The target is ThiS, a small sulfur carrier protein, here from the PVC group of bacteria. Its binding site centres on the last strand and the glycine-rich tail that follows, flanked by a neighbouring strand and loops.

Target sequence: MELTVNGENTDYDGEATLAGLVASMDADPERVATMLNDEIVKQEGRAAAALSEGDRVEILSFAGGG

Starting antibody Fv: VH: QVQLQESGPGLVKPSETLSLTCTVSGGNGSLSKQAWGWIRQPPGKGLEWIGSILLAEIVYYNPSLKSRVTISVDTSKNQFSLKMNSMTAADTAVYYCARLIPGRLKRTKRTESSIFLYWGQGTLVTVSS VL: QSALTQPPSVSGAPGQRVAISCTGSSANIGKGKSVHWYQQLPRTAPKLLIYGTNERPSGVPDRFSGSQSGTSASLVITGLQPEDEADYFCQSTDSNDGSLVFGTGTKVTVL

A model of the two together, with the target as the first chain:
């Protein structure tokens, strides 16, 4: 599916949840903050947050990756 | 334009807790959708990051200070706060609050570092008996 | 701890070019983390001068420029002016623990 992740077009073919997307980026889920379509999604809610075609995702940390 | 103002006591006794508040004005949107931080500078010395809070959820602290620092956000008052326990003379410094631009995870090799975008004017805190 | 290393001071006459080095490690600058620079005029708060290694915020003259290579970054001031006399700090992020790390600071003196 096509997503916008951190302002970049992304072709994502993994698990269609926010938790799946975060895991695909080799991110520590406890050290990132996320928004789905401008709404904050806390770590415990990411597995239930379904991704859809055209969704906008922000994945933020102070470390900038890793 | 966003403006930040530190407030709190200028004098703290040894072993007591410092409480500082940063009041944010001139910005759009909720403080809970932004990144905020605290930095200190001992007189005549360099800058030391204390800690930061991201989306009112994720808190990162300087490892050397982590055991005695708490940062929180009060969106209803447009404020965020610093508590630092067990103050000593070595903690005498100018304390700054700041708005940060957080880093974004990238699928490429290039990664972004967090930026201290806007700074408060600073408030001197002296630890003395 | 992993402070970024800067020379304690550099100096130049008006109109000259000065450069300030910022040396980090493989955990920060060497991992491709961008470097930011802050100017602190006497008795004032730091102000963002360069971000993203080489980008200037609005209002910063083009005589300030930045670069990054390997584990190091550099701030260059050309056409040195008396008002450039200040402390300059680089800053990056440690990728291992997420720490925000400042450089040791450089005092620029205009002769």
């Amino acid at each position: 599916m096509e997503l916008t992740v951190n302002g970049e077009n992304t072709d994502y073919d993994g698990e269609a949840t926010l938790a799946g997307l975060v895991a695909s980026m080799d991110a520590d889920p406890e050290r990132v903050a996320t928004m789905l379509n401008d709404e904050i999604v806390k770590q415990e809610g990411r597995a239930a947050a379904a991704l859809s075609e055209g969704d906008r995702v922000e994945i933020l940390s102070f470390a900038g990756g890793g | 334009q966003v403006q930040l103002q530190e407030s709190g006591p200028g004098l703290v006794k040894p072993s007591e807790t410092l409480s500082l508040t940063c009041t944010v004005s001139g910005g759009n949107g909720s403080l809970s959708k932004q990144a905020w931080g605290w930095i200190r500078q001992p007189p005549g010395k360099g800058l030391e990051w204390i800690g930061s809070i991201l989306l009112a959820e994720i808190v990162y602290y300087n490892p050397s200070l982590k055991s005695r620092v708490t940062i929180s956000v009060d969106t209803s008052k447009n404020q965020f706060s610093l508590k630092m326990n067990s103050m000593t003379a070595a903690d005498t410094a100018v304390y700054y609050c700041a708005r940060l631009i957080p880093g974004r995870l990238k699928r490429t090799k290039r990664t972004e570092s967090s930026i201290f975008l806007y700074w408060g004017q600073g408030t001197l805190v002296t630890v003395s008996s | 701890q992993s402070a970024l290393t800067q020379p304690p001071s550099v100096s130049g006459a008006p109109g000259q070019r000065v450069a300030i080095s910022c040396t980090g490690s493989s955990a920060n600058i060497g991992k491709g983390k961008s470097v930011h620079w802050y100017q602190q005029l006497p008795r004032t708060a730091p102000k963002l001068l360069i971000y993203g290694t080489n980008e200037r915020p609005s209002g910063v003259p083009d005589r300030f420029s930045g670069s990054q290579s390997g584990t190091s970054a550099s701030l260059v001031i050309t056409g040195l002016q008396p008002e450039d006399e200040a402390d300059y700090f680089c800053q990056s992020t440690d990728s291992n623990d997420g720490s925000l790390v400042f450089g040791t600071g450089t005092k620029v003196t205009v002769l």

Residues are numbered sequentially along each chain, and antibody residues are marked heavy or light. Nothing was measured: all structures and binding effects are computed predictions.

## Round 1: light T93W

Against the starting design, light T93W was predicted to be about equivalent and was not kept. In CDR-L3, threonine had touched target Ala63, and the larger tryptophan also reached Gly64. Contacts around target Phe62 were both gained and lost, perhaps cancelling any benefit.

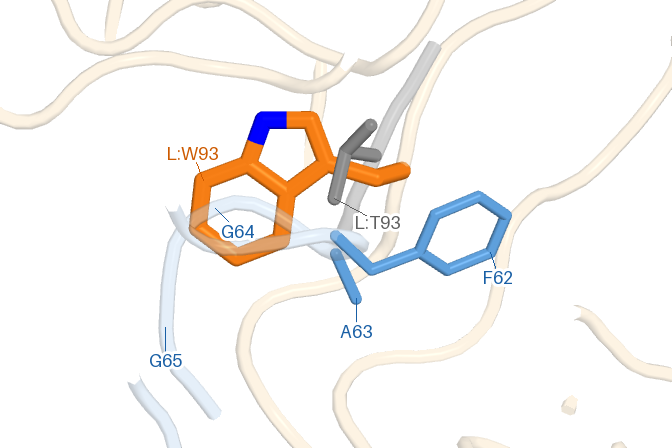
Light T93W beside target Phe62 to Gly65, with the old side chain gray, the new one orange and target residues blue. These views use one predicted model apiece and draw its polar contacts as dashes; only those that persist from model to model count as bonds in the text.

## Round 2: heavy G103V

Engineered into the running best, heavy G103V greatly tightened predicted binding and was carried forward. This CDR-H3 position kept its backbone hydrogen bond to target Ser61, while valine added packing against Phe62 and Gly64. Valine favors an extended backbone, so it may have steadied the pairing as well as filling space.

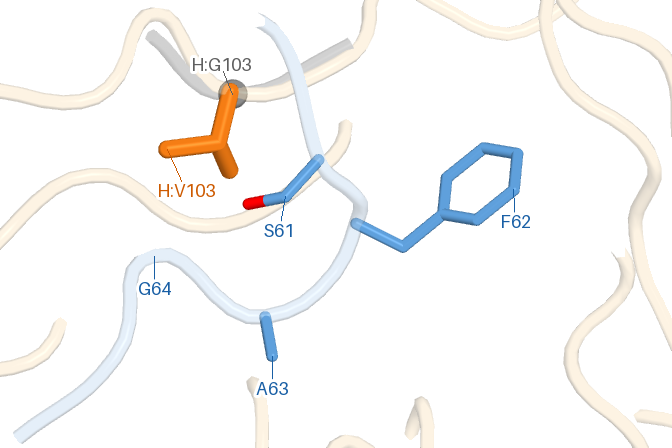
Heavy G103V with target Ser61 to Gly64.

## Round 3: heavy S114Q

The model suggested that heavy S114Q severely hindered recognition. Like serine, glutamine at this CDR-H3 position hydrogen-bonded to the backbone of target Phe62, and it also pressed against that residue. Heavy Ala35 and Leu100 lost touch with Phe62, however, suggesting that the longer side chain crowded its pocket.

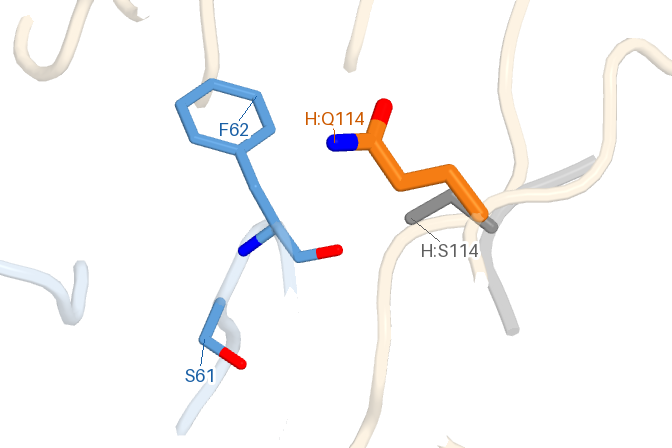
Heavy S114Q with target Ser61 and Phe62.

## Round 4: heavy E57D

Heavy E57D was computed to be roughly level with the running best and was not adopted. The shorter CDR-H2 acid still rested against target Lys42. It lost a hydrogen bond to the Gln43 backbone but escaped the like charge of Glu44, plausibly an even trade.

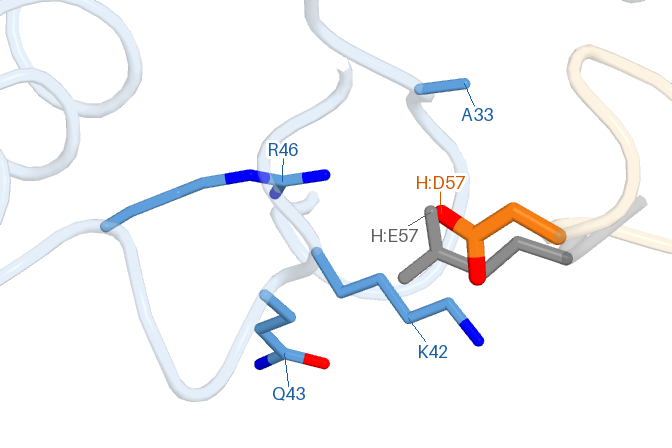
Heavy E57D with target Ala33, Lys42, Gln43 and Arg46.

## Round 5: heavy R104K

Introducing heavy R104K sharply loosened predicted binding. Arginine in CDR-H3 had lain against target Asn6; lysine kept that contact, reached Leu60 and formed a salt bridge with Glu58. Heavy Ala35 and Ile58 lost contacts elsewhere, but the contacts do not readily explain so large a decline.

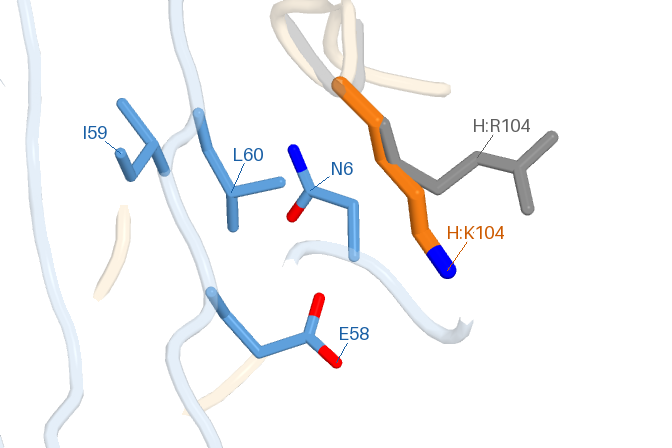
Heavy R104K with target Asn6 and Glu58 to Leu60.

## Round 6: heavy L55W

According to the model, heavy L55W hindered recognition. The CDR-H2 leucine had covered a hydrophobic patch of target Ala33, Met35 and Ile40, and tryptophan spread further, onto Thr34, Glu58 and Leu60. Meanwhile heavy Leu54 lost two of its partners and heavy Lys33 lost its hydrogen bond to target Asp38. The large ring probably displaced its neighbours.

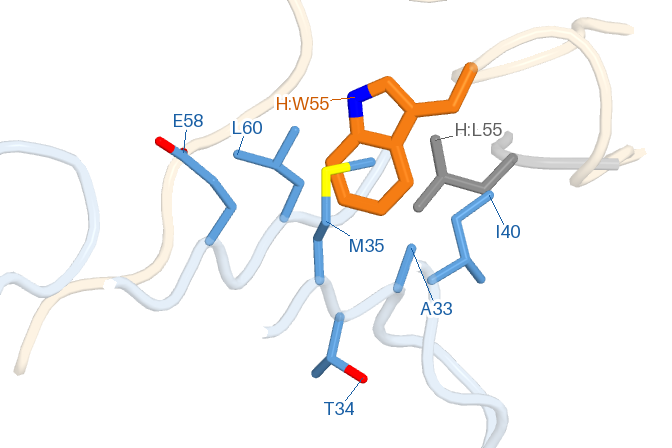
Heavy L55W with target Ala33 to Met35, Ile40, Glu58 and Leu60.

## Round 7: heavy S114Y

Compared with the running best, heavy S114Y was predicted to be far worse. The complex could not be modelled reliably, so tyrosine's contacts are unknown. An aromatic ring may simply not fit where serine met the backbone of target Phe62.

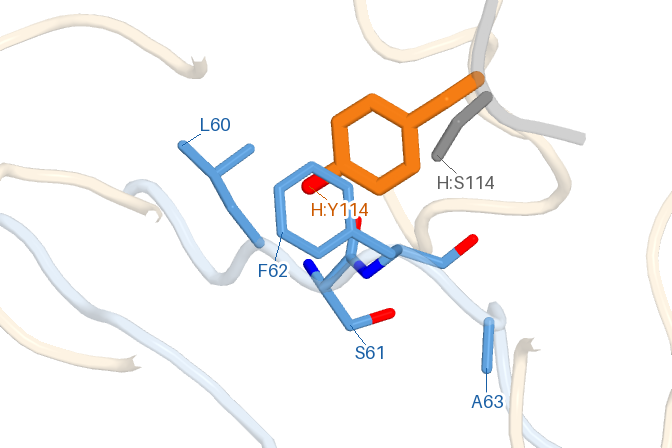
Heavy S114Y, laid onto the earlier design's pose, with target Leu60 to Ala63.

## Round 8: heavy P102T

Placed in the running best, heavy P102T greatly weakened predicted binding. Threonine retained proline's contact with target Leu60 and added a hydrogen bond to the Ser61 backbone. Yet the antibody shifted on the target, and heavy Ala35 and Leu54 lost contacts with Phe62 and Ser61, respectively. Proline's rigid ring may have held CDR-H3 in shape.

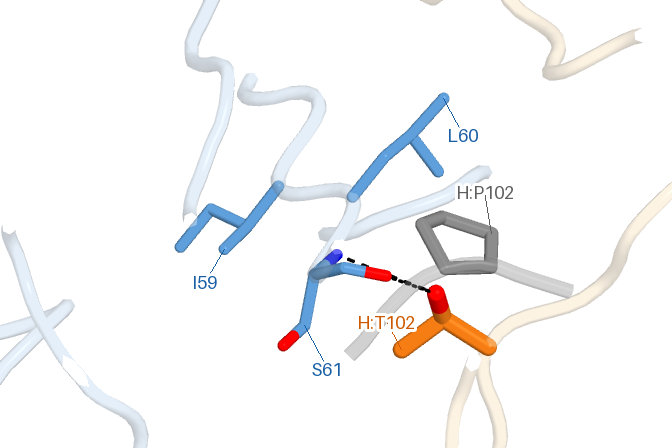
Heavy P102T, with the old binder laid onto the new pose, beside target Ile59 to Ser61.

## Round 9: heavy R107T

The model indicated that heavy R107T impaired recognition. This CDR-H3 arginine had hydrogen-bonded to target Ser24 and leaned on Met25, whereas threonine bonded to Glu8 instead. Heavy Arg110 and light Lys33 also lost hydrogen bonds to the target. Arginine's reach probably helped anchor the loop at the end of the target's helix.

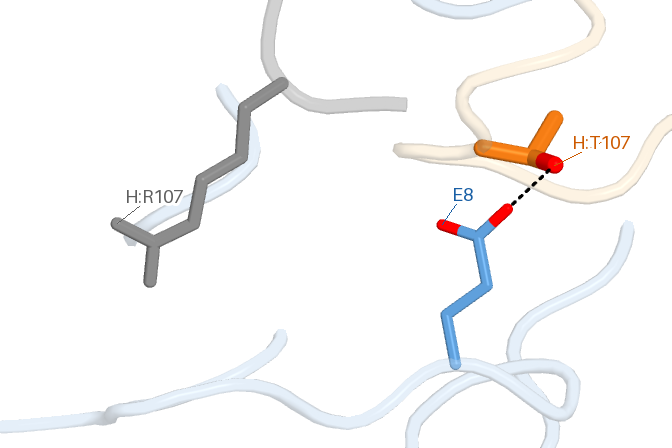
Heavy R107T, with the old binder laid onto the new pose, beside target Glu8.

## Round 10: heavy Y60E

Heavy Y60E came out better in the prediction and became the running best. The CDR-H2 tyrosine had hydrogen-bonded to the backbone of target Arg31 and packed against Arg31, Phe62 and Ala63. Glutamate kept the Phe62 contact and formed a salt bridge with Arg31. Matching that positive charge apparently outweighed the lost aromatic surface.

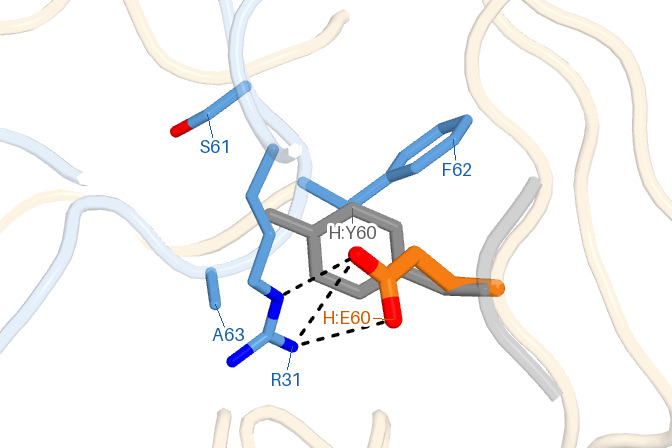
Heavy Y60E with target Arg31 and Ser61 to Ala63.

## Round 11: heavy R110K

Built into the running best, heavy R110K preserved predicted binding and was not retained. The CDR-H3 arginine had hydrogen-bonded to the backbone of target Met25, while lysine settled against Gly65. Either long, positive side chain seemed able to find a partner.

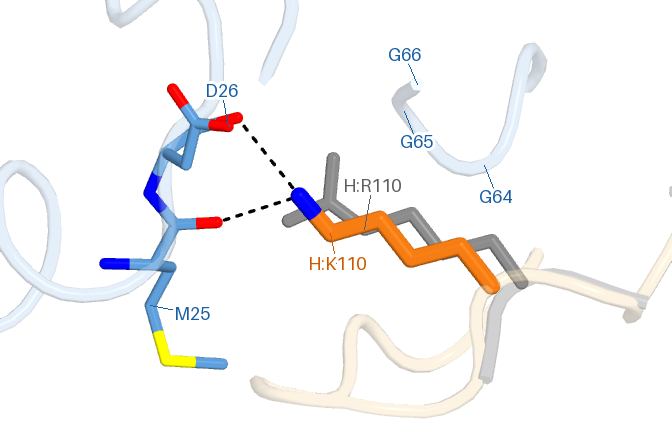
Heavy R110K with target Met25, Asp26 and Gly64 to Gly66.

## Round 12: heavy S52G

The model suggested that heavy S52G hardly affected recognition, so serine stayed. Glycine gave up most of this CDR-H2 position's contact with target Phe62. Gains elsewhere, including a backbone hydrogen bond between heavy Ser114 and Phe62, may have compensated.

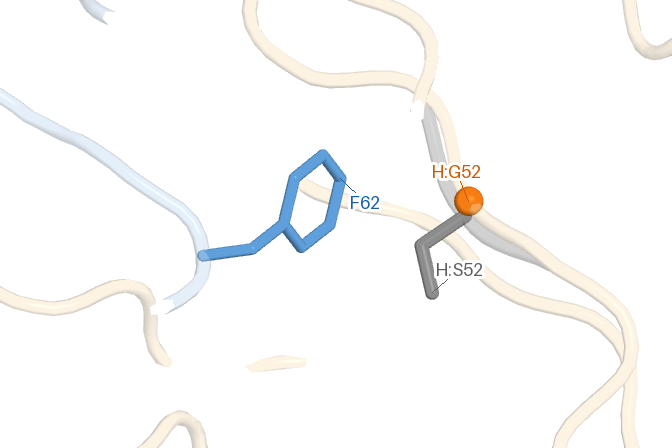
Heavy S52G with target Phe62.

## Round 13: heavy E57W

Relative to the running best, heavy E57W was computed to be worse. Tryptophan still touched target Lys42 but lost the hydrogen bond to Gln43. Aspartate had lost that bond without evident cost, so the likelier cause was added bulk or the loss of negative charge near Lys42.

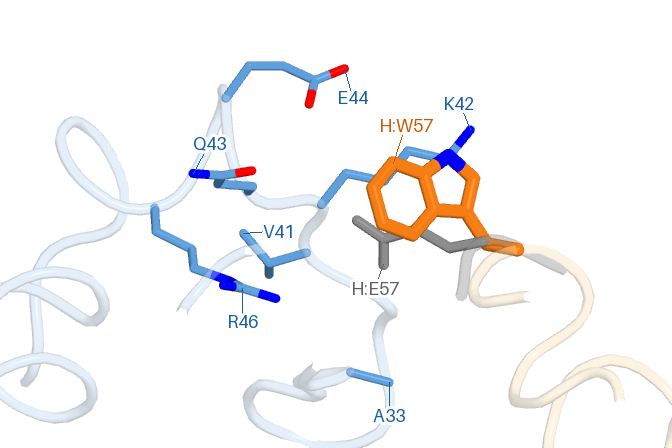
Heavy E57W with target Ala33, Val41 to Glu44 and Arg46.

## Round 14: light T93W

Engineered into the running best, which now carried heavy G103V+Y60E, light T93W tightened predicted binding and was kept. Where threonine touched only target Ala63, tryptophan lay along Ala63, Gly64 and Gly65. Glycines leave the backbone exposed, which suits a flat ring. This replacement had been neutral in round 1, so one or both heavy changes may have positioned the tail to receive it.

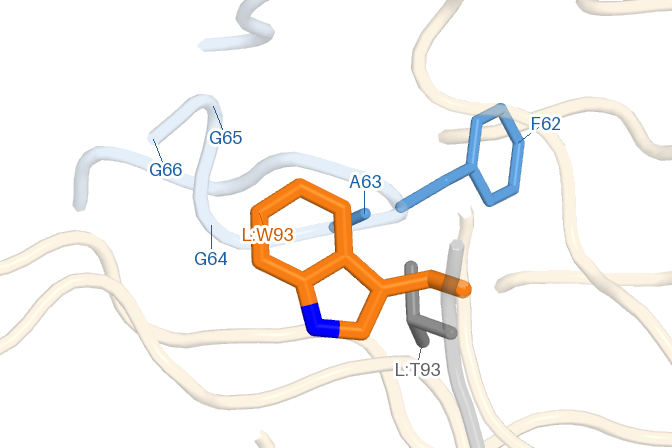
Light T93W with target Phe62 to Gly66.

## Round 15: heavy S114I

The model predicted that heavy S114I hindered recognition. Isoleucine kept the backbone pairing with target Phe62 but exchanged serine's side-chain hydrogen bond for packing. As with glutamine, heavy Leu100 lost contact with Phe62. All three larger residues tried here fared worse, pointing to limited room.

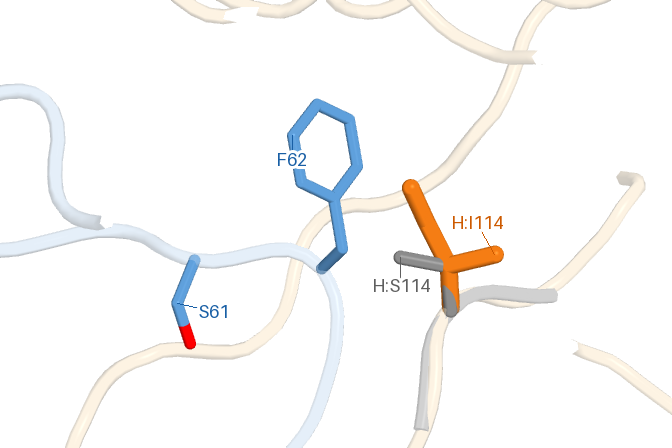
Heavy S114I with target Ser61 and Phe62.

The best design overall combined heavy Y60E+G103V with light T93W. It was predicted to bind far better than the start, with a confidently modelled interface.

Final antibody Fv: VH: QVQLQESGPGLVKPSETLSLTCTVSGGNGSLSKQAWGWIRQPPGKGLEWIGSILLAEIVEYNPSLKSRVTISVDTSKNQFSLKMNSMTAADTAVYYCARLIPVRLKRTKRTESSIFLYWGQGTLVTVSS VL: QSALTQPPSVSGAPGQRVAISCTGSSANIGKGKSVHWYQQLPRTAPKLLIYGTNERPSGVPDRFSGSQSGTSASLVITGLQPEDEADYFCQSWDSNDGSLVFGTGTKVTVL

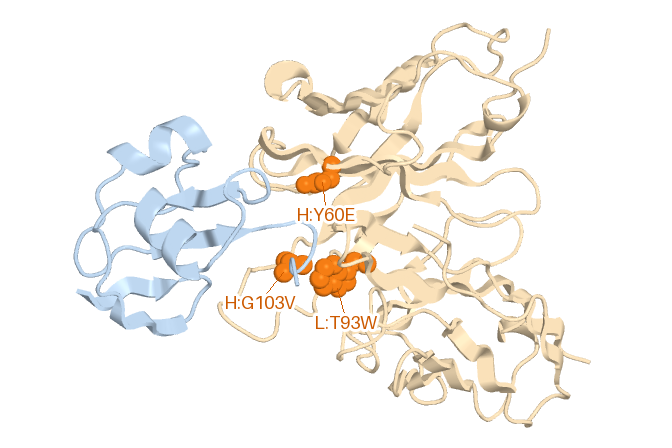
The final complex, with the target pale blue, the binder pale orange and side chains that differ from the start as orange spheres.

For this target, the predictions favor a binder that pairs its backbone with target Ile59, Ser61 and Phe62 and surrounds the Phe62 side chain without crowding it. In CDR-H3, that meant rigid proline at heavy 102, valine at 103, arginine at 104 and 107, and small serine at 114.

In CDR-H2, they favor leucines at heavy 54 and 55 over the hydrophobic surface around target Ala33, glutamate at heavy 60 facing target Arg31, and either acid at heavy 57. With the two heavy replacements present, tryptophan at light 93 suited the target's tail. Heavy 52 tolerated glycine, and heavy 110 tolerated lysine.

They disfavor extra bulk at heavy 55, 57 and 114, threonine at heavy 102 or 107, and even the conservative lysine at heavy 104. Added contacts were a poor guide when they came with disruption of neighbouring ones.